Side-chain changes in a nanobody against a carboxymuconolactone decarboxylase-like protein

The starting design was a 124-residue nanobody set against a mostly helical surface of a carboxymuconolactone decarboxylase-like domain-containing protein. All structures were computed, and each change in binding reflects how a structure prediction rated the interface, with nothing measured. Residues are numbered sequentially along each chain, without an antibody numbering scheme.

Target: MESLKEISPDFARYLIEFPFGDIYARPGLDLRQREIATIAALTALGNARPQLEVHIAAGLNVGLSQQEIIEIVMQMAVYAGFPAAINGLNAAKTVFDRHPTS

Starting nanobody: QVKLEESGGGLVQAGGSLRLSCAASERIDDAVSDAWFRQAPGAEREFVAVIYKLYGATYYADSVKGRFTISRDNAKVTVYLQMNNLKREDTAVYFCAVSLIFGKFDNPENYAYWGQGTQVTVSS

The predicted pose of the binder on its target:
Amino acid sequence: MESLKEISPDFARYLIEFPFGDIYARPGLDLRQREIATIAALTALGNARPQLEVHIAAGLNVGLSQQEIIEIVMQMAVYAGFPAAINGLNAAKTVFDRHPTS
Amino acid sequence: QVKLEESGGGLVQAGGSLRLSCAASERIDDAVSDAWFRQAPGAEREFVAVIYKLYGATYYADSVKGRFTISRDNAKVTVYLQMNNLKREDTAVYFCAVSLIFGKFDNPENYAYWGQGTQVTVSS
Repeated sequence: MESLKEISPDFARYLIEFPFGDIYARPGLDLRQREIATIAALTALGNARPQLEVHIAAGLNVGLSQQEIIEIVMQMAVYAGFPAAINGLNAAKTVFDRHPTS
Repeated sequence: QVKLEESGGGLVQAGGSLRLSCAASERIDDAVSDAWFRQAPGAEREFVAVIYKLYGATYYADSVKGRFTISRDNAKVTVYLQMNNLKREDTAVYFCAVSLIFGKFDNPENYAYWGQGTQVTVSS
């Protein structure tokens, strides 16, 4: 991924400060719960596959299981339709292939 | 096991510059961010700078903003900290760290891998 700092240093700073410095740090949800919500939202949007893959990997690293991620993505078929859910499952498979389970 | 190794520390006069490097022993595919922390004698480890893999977004502690630049060379699996206009207050051991999660970037507990540290000493 290209450096956003070269194009817009202020926007790159805001991208860190607000989502991860402020929103994710609020005590109302833990990081597992944050990544559940993020994976769901990115799956439903359907146009953010690079971000979805990054957050699926982060989800595994905060303790979500592969099965939990599959359930989150499948649930989006209800709200965003089967094409978005299928694309989300394909993104998850790409990440899982890099994350051999024990 | 992934190992991080810092280099480039040393003694420098106030107003001078140093460039720190942090090399990983292997590529960390699900790394979210790379960061620099520092620790002065008798103090707690404090955040210096972070760079995110996603979009290359960066953030700096107020005390170093405008003087330090974090960057990453993806081809070499290496993270850099360019430190300009160094002050005596910058004297510390500098640590690189890698996070696999989107936790708060200035909390050391959110980093999975740490280097051993490199000493930076700024003299008058």

The nanobody's CDR3 placed Phe102 among target residues Phe20, Tyr24, Val54, His55 and Ala58, with Leu100, Ile101, Lys104 and Phe105 making contacts on either side. CDR2 lay along the target's N-terminal region and reached its Gln51, while Asp30 of CDR1 hydrogen-bonded to target Asn61 and His99. This design was the first lead, and each variant was built on the lead of the moment.

Variant 1. With isoleucine in place of Gly103 and arginine in place of Lys104, the target was predicted to be engaged less well than by the starting design. In CDR3, the glycine had grazed target Phe20 and Leu31, and the lysine had rested on target Ala25. The variant could not be placed reliably, leaving its contacts unknown.

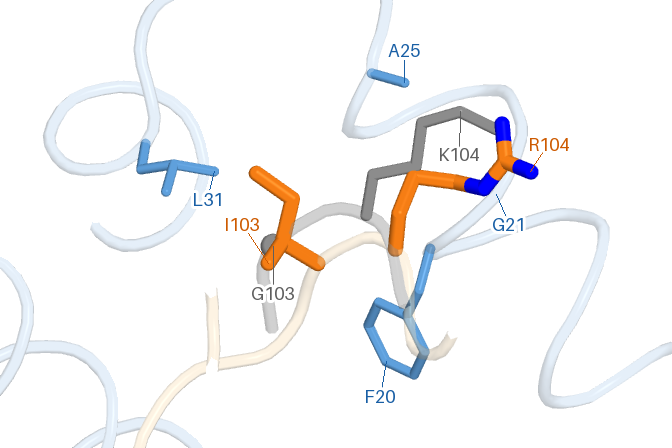
Isoleucine at 103 and arginine at 104 near target Phe20, Gly21, Ala25 and Leu31, with old side chains gray, new ones orange and target residues blue. Dashes in these pictures mark polar contacts in a single prediction; the discussion ignores those that don't recur across predictions.

Variant 2. For aspartate in place of Ala57 and proline in place of Ile101, the computed verdict was a loss. The alanine had met target Ala12 and Ile16, and the isoleucine target Asn61 and Val62. No dependable pose emerged; a charge on a nonpolar patch or proline's backbone constraint could have been responsible.

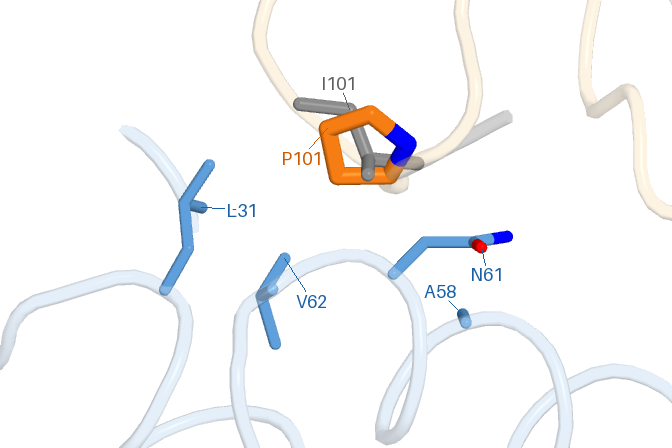
Proline at 101 near target Leu31, Ala58, Asn61 and Val62.

Variant 3. Leucine in place of Val32, with tryptophan in place of Gly103, came down to poorer predicted binding. Both original residues had only brushed the target, the valine at its Ala58. The docking became uncertain, perhaps because position 103 had little room for a side chain.

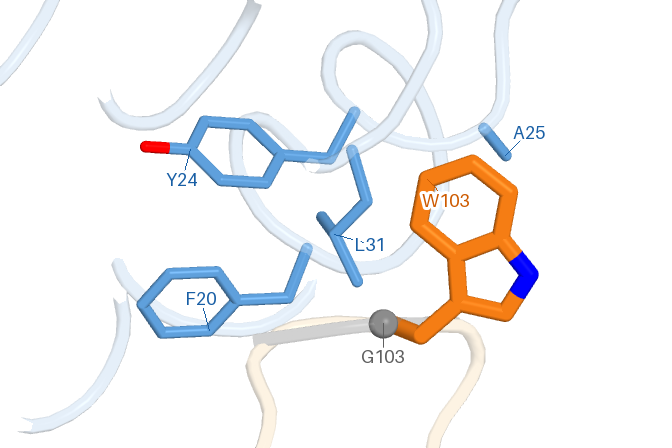
Tryptophan at 103 near target Phe20, Tyr24, Ala25 and Leu31.

Variant 4. When leucine in place of both Asp30 and Tyr52 was compared with the current lead, the predicted advantage went to the lead. Leucine could not reproduce the aspartate's hydrogen bonds, and offered no ring for target Ile16 and Phe20, where the tyrosine had lain. No trustworthy structure showed which mattered.

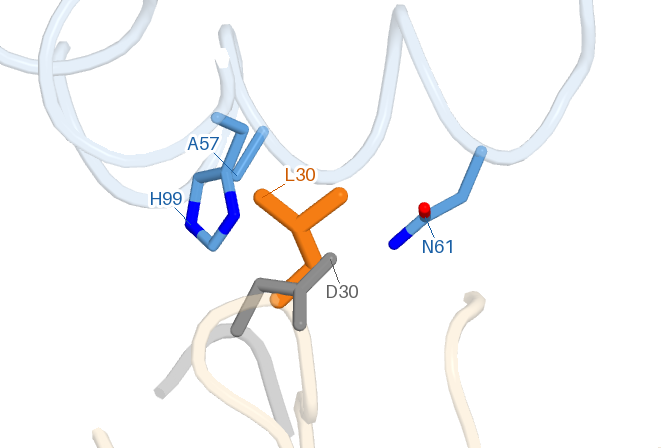
Leucine at 30 near target Ala57, Asn61 and His99.

Variant 5. Against the same baseline, tyrosine in place of Leu100 and glutamate in place of Phe102 lowered predicted affinity greatly. The leucine had touched target Asn61, also bonding to it through the backbone. The pose was unresolved, but putting a charge into the phenylalanine's largely nonpolar pocket was probably costly.

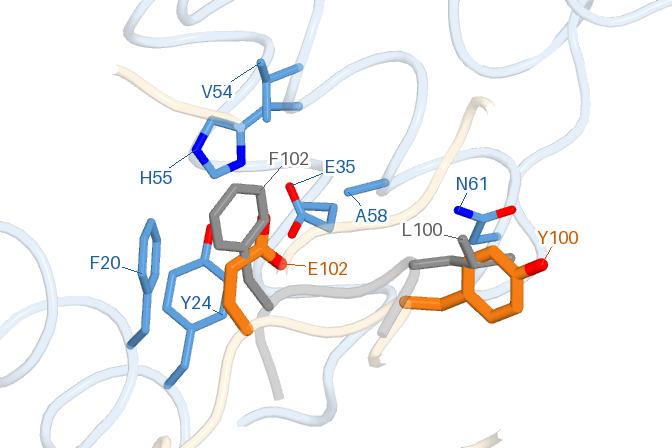
Tyrosine at 100 and glutamate at 102 near target Phe20, Tyr24, Glu35, His55 and Asn61.

Variant 6. The variant with isoleucine in place of Ala57 and tyrosine in place of Ile101 was expected to bind more weakly than the current lead. No credible complex was obtained. Both changes added bulk where contact already existed, at target Ile16 and Val62 respectively, and may have crowded it.

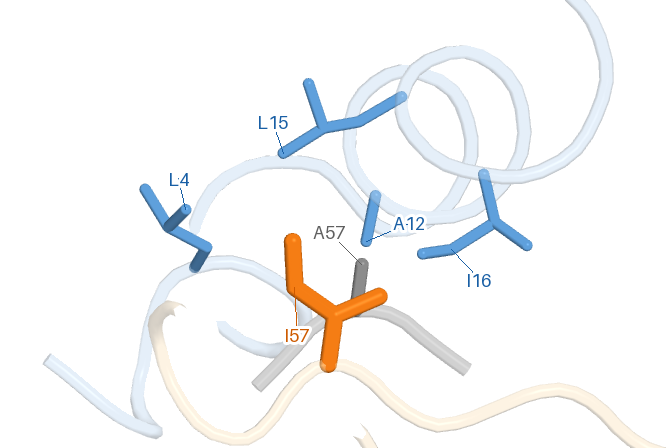
Isoleucine at 57 near target Leu4, Ala12, Leu15 and Ile16.

Variant 7. With tryptophan in place of Tyr52 and phenylalanine in place of Ala57, modelled engagement was worse than the current lead's. Both CDR2 positions had touched target Ile16, so the larger rings may have competed for space, though the nanobody's placement was too doubtful to tell.

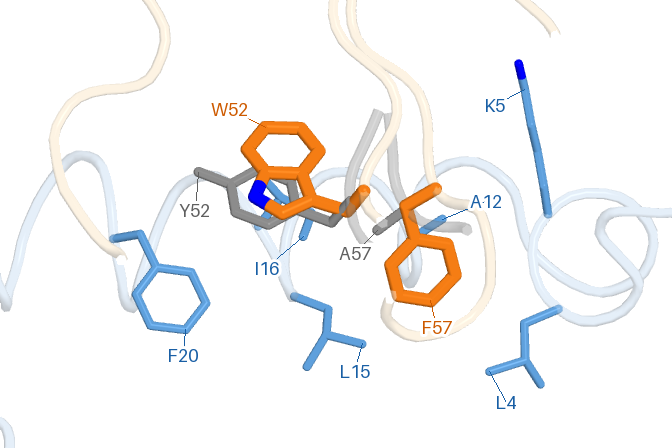
Tryptophan at 52 and phenylalanine at 57 near target Ala12, Leu15, Ile16 and Phe20.

Variant 8. Threonine in place of Asp30 and histidine in place of Leu100 were together judged a loss in predicted binding. Both original residues had hydrogen-bonded to target Asn61. The replacements were capable of hydrogen bonding too, but no reliable pose showed them doing so.

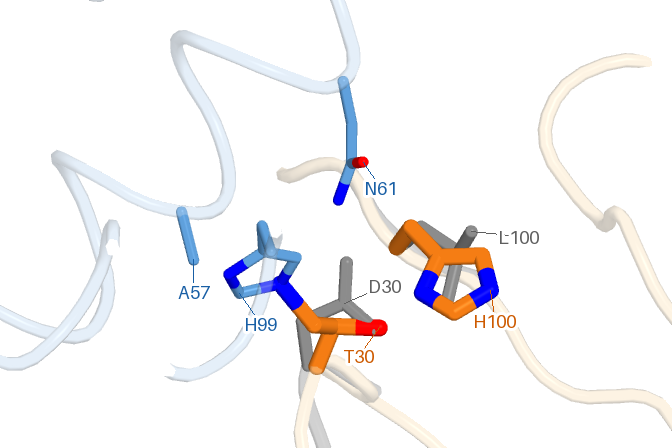
Threonine at 30 and histidine at 100 near target Ala57, Asn61 and His99.

Variant 9. Arginine in place of Lys104, with tryptophan in place of Phe105, came down to improved predicted binding, and this became the current lead. The arginine traded contact with target Ala25 for a hydrogen bond to the backbone of target Gly21. The broader tryptophan ring kept target Ile16 and Gly21 and added Glu17. Elsewhere, nanobody Asp30 gained a salt bridge to target Arg98, and framework Lys65 no longer lay near the like charge of target Arg13. Arginine's success here suggested that isoleucine had been the liability in variant 1.

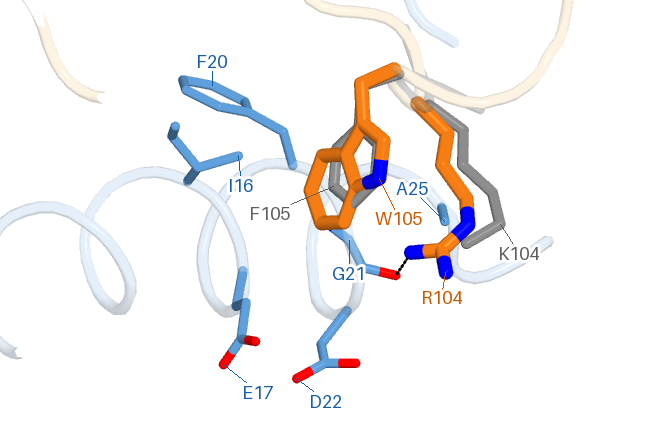
Arginine at 104 and tryptophan at 105 near target Ile16, Glu17, Gly21 and Ala25.

Variant 10. Histidine in place of Tyr52 and aspartate in place of Phe102, set against the current lead, left the lead far ahead in predicted binding. The tyrosine's packing on target Ile16 and the phenylalanine's pocket contacts gave way to an uncertain pose. As in variant 5, the pocket probably resisted an acid.

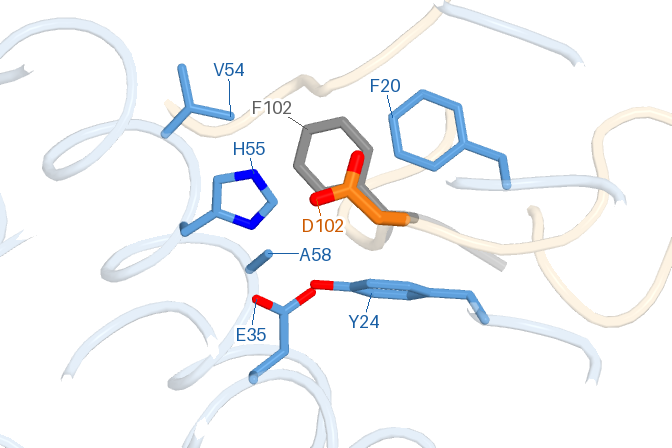
Aspartate at 102 near target Phe20, Tyr24, Glu35, Val54, His55 and Ala58.

Variant 11. Relative to the current lead, aspartate in place of Gly56 and methionine in place of Tyr59 raised predicted affinity, and both were carried forward. Position 56 merely grazed the target, first at Ser3, then at Glu2 and Lys5. Methionine gave up the tyrosine's contact with target Arg13 and hydrogen bond to Glu17, but lay against Ile16 and Glu17, which may have suited its flexible, nonpolar chain. Nanobody Tyr55 reached target Met1, while the salt bridge to target Arg98 lapsed.

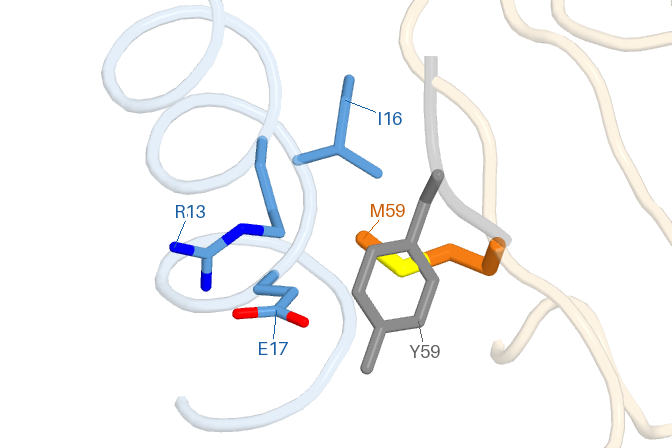
Methionine at 59 near target Arg13, Ile16 and Glu17.

Variant 12. The variant with glycine in place of Asp30 and leucine in place of Tyr55 was expected to bind more weakly than the current lead. Glycine lost the hydrogen bonds to target Asn61 and His99, a plausible cause. Leucine kept target Leu4 and Leu15, exchanged Met1 for Phe11 and added a backbone hydrogen bond to target Ser3, evidently without compensating.

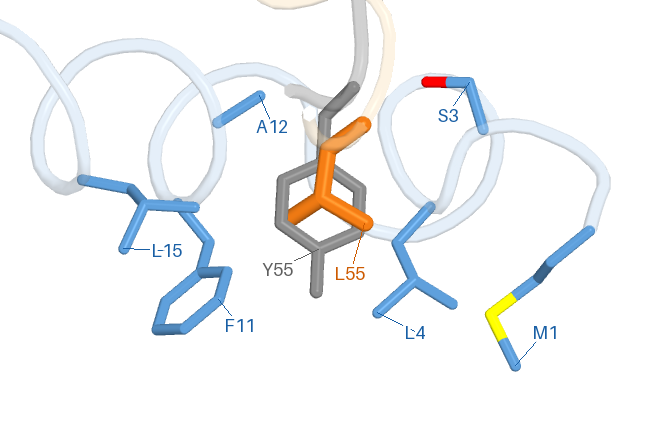
Leucine at 55 near target Ser3, Leu4, Phe11 and Leu15.

Variant 13. With isoleucine in place of Val32 and threonine in place of Ser33, the target was predicted to be engaged better, and the variant became the current lead. Neither CDR1 position had held a steady contact; each, one carbon larger, now touched target Phe20, presumably filling spare room. Nanobody Asp29 met target Arg98, and Asp30 regained its salt bridge there and touched target Ala57. The contact with target Met1 and the hydrogen bond to target Gly21 were lost.

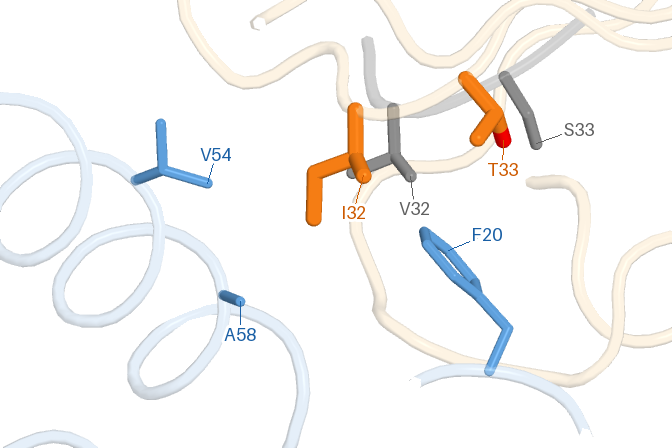
Isoleucine at 32 and threonine at 33 near target Phe20, Val54 and Ala58.

Variant 14. For histidine in place of Phe102 and asparagine in place of Trp105, the computed verdict was a heavy loss. Histidine kept target Phe20, Tyr24 and His55 and hydrogen-bonded to Glu35, but lost Val54 and Ala58. Asparagine only skimmed target Ile16, and CDR1 left target Phe20. New polar bonds apparently could not replace so much packing.

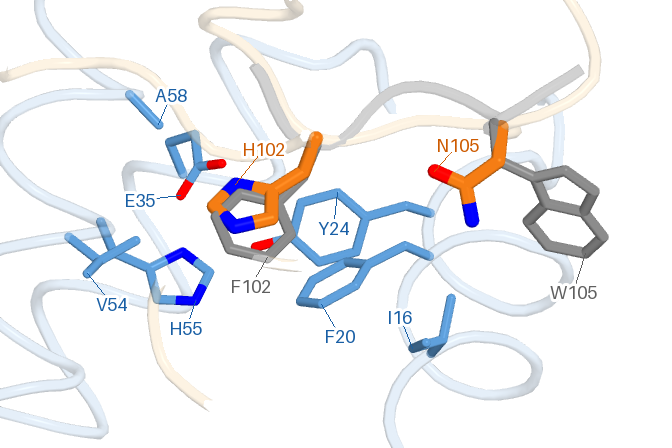
Histidine at 102 and asparagine at 105 near target Ile16, Phe20, Tyr24, Glu35 and His55.

Variant 15. Glycine in place of Asp56, with proline in place of Trp105, came down to much poorer predicted binding. Position 56 had little contact in either form. Proline held none of the tryptophan's contacts with target Ile16, Glu17, Phe20 and Gly21, and CDR1 again lost target Phe20, making the missing ring the likelier cause.

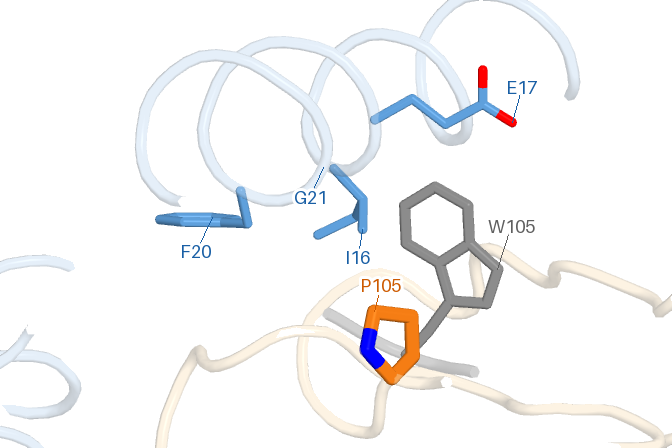
Proline at 105 near target Ile16, Glu17, Phe20 and Gly21.

Variant 16. Comparing phenylalanine in place of Ile101 and proline in place of Trp105 with the current lead gave the lead a large predicted advantage. Phenylalanine kept target Val62 and exchanged Asn61 for Leu31. Proline hardly reached the target and CDR1 parted from target Phe20, so the phenylalanine's own effect was obscured.

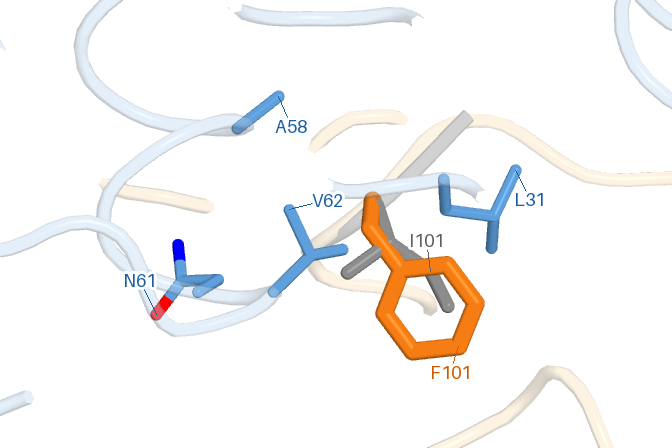
Phenylalanine at 101 near target Leu31, Ala58, Asn61 and Val62.

Variant 17. Measured against the lead's prediction, asparagine in place of Tyr55 and valine in place of Gly103 lowered computed affinity sharply. Asparagine formed hydrogen bonds involving backbone at target Ser3 and Ala12, but lost the tyrosine's packing on target Leu15 and hydrogen bond to Gln51. Valine pressed on target Leu31, and CDR1 lost target Arg98. Once more, a side chain at 103 had accompanied a decline.

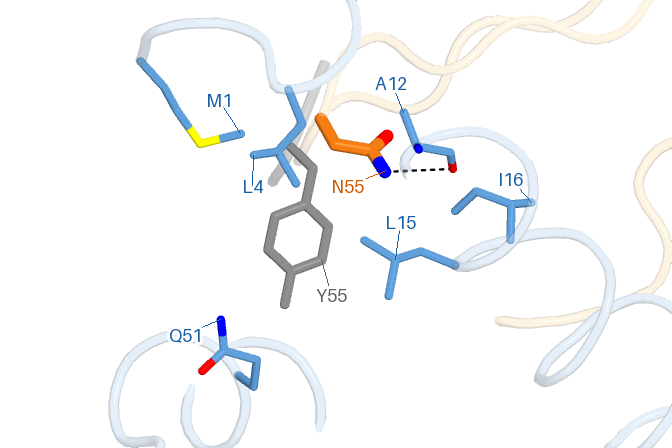
Asparagine at 55 near target Leu4, Ala12, Leu15, Ile16 and Gln51.

Variant 18. The variant with phenylalanine in place of Tyr55 and tyrosine in place of Leu100 was expected to bind far more weakly than the current lead. Phenylalanine kept target Leu4 and Leu15 and gained a backbone bond to Ser3, but lacked the hydroxyl for Gln51. Tyrosine, like leucine, rested on target Asn61. These modest differences hardly explained so large a drop, although CDR1 also lost target Phe20 and nanobody Leu54 lost target Gln51.

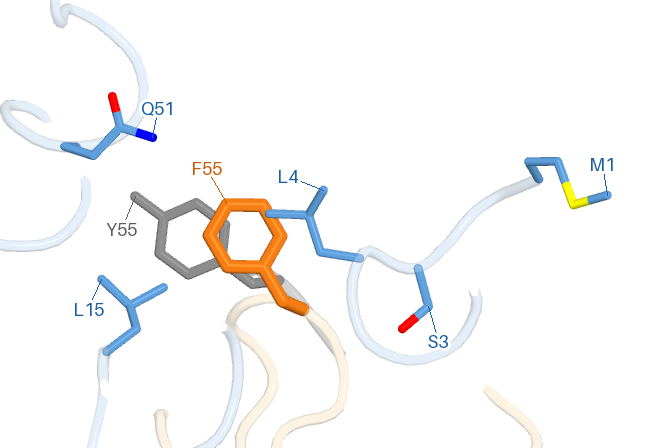
Phenylalanine at 55 near target Ser3, Leu4, Leu15 and Gln51.

The best design was variant 13, which combined Ile32, Thr33, Asp56, Met59, Arg104 and Trp105. It was predicted to bind far better than the start, with moderate confidence in its interface.

Final nanobody: QVKLEESGGGLVQAGGSLRLSCAASERIDDAITDAWFRQAPGAEREFVAVIYKLYDATMYADSVKGRFTISRDNAKVTVYLQMNNLKREDTAVYFCAVSLIFGRWDNPENYAYWGQGTQVTVSS

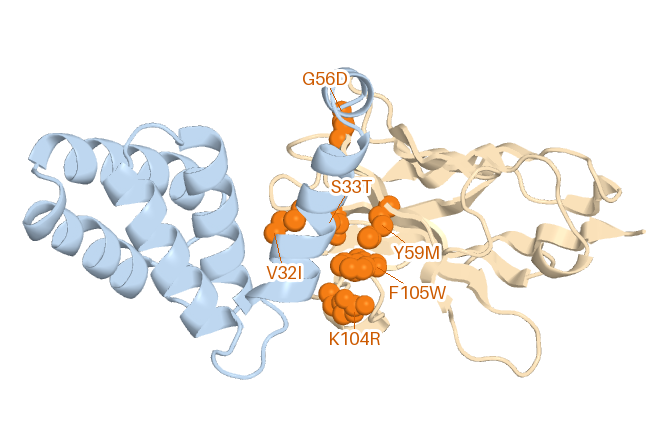
The final complex, with the target pale blue, the nanobody pale orange and the side chains that differ from the start as orange spheres.

Because changes came in pairs, no single residue's contribution was isolated. Overall, the predictions favored nonpolar packing around target Ile16 and Phe20: on the nanobody, phenylalanine in the pocket at 102, a broad tryptophan ring at 105, tyrosine at 52, methionine at 59, and small branched side chains at 32 and 33. They also favored tyrosine at 55 for target Leu4, Leu15 and Gln51, aspartate at 30 for target Asn61, Arg98 and His99, and aliphatic residues at 100 and 101. Aspartate at 56 and arginine at 104 came with gains but held no steady final contact. The predictions argued against acidic or polar residues at 102, losing the ring at 105, replacing Tyr55 or Asp30, and enlarging the nanobody's Ala57 or Gly103.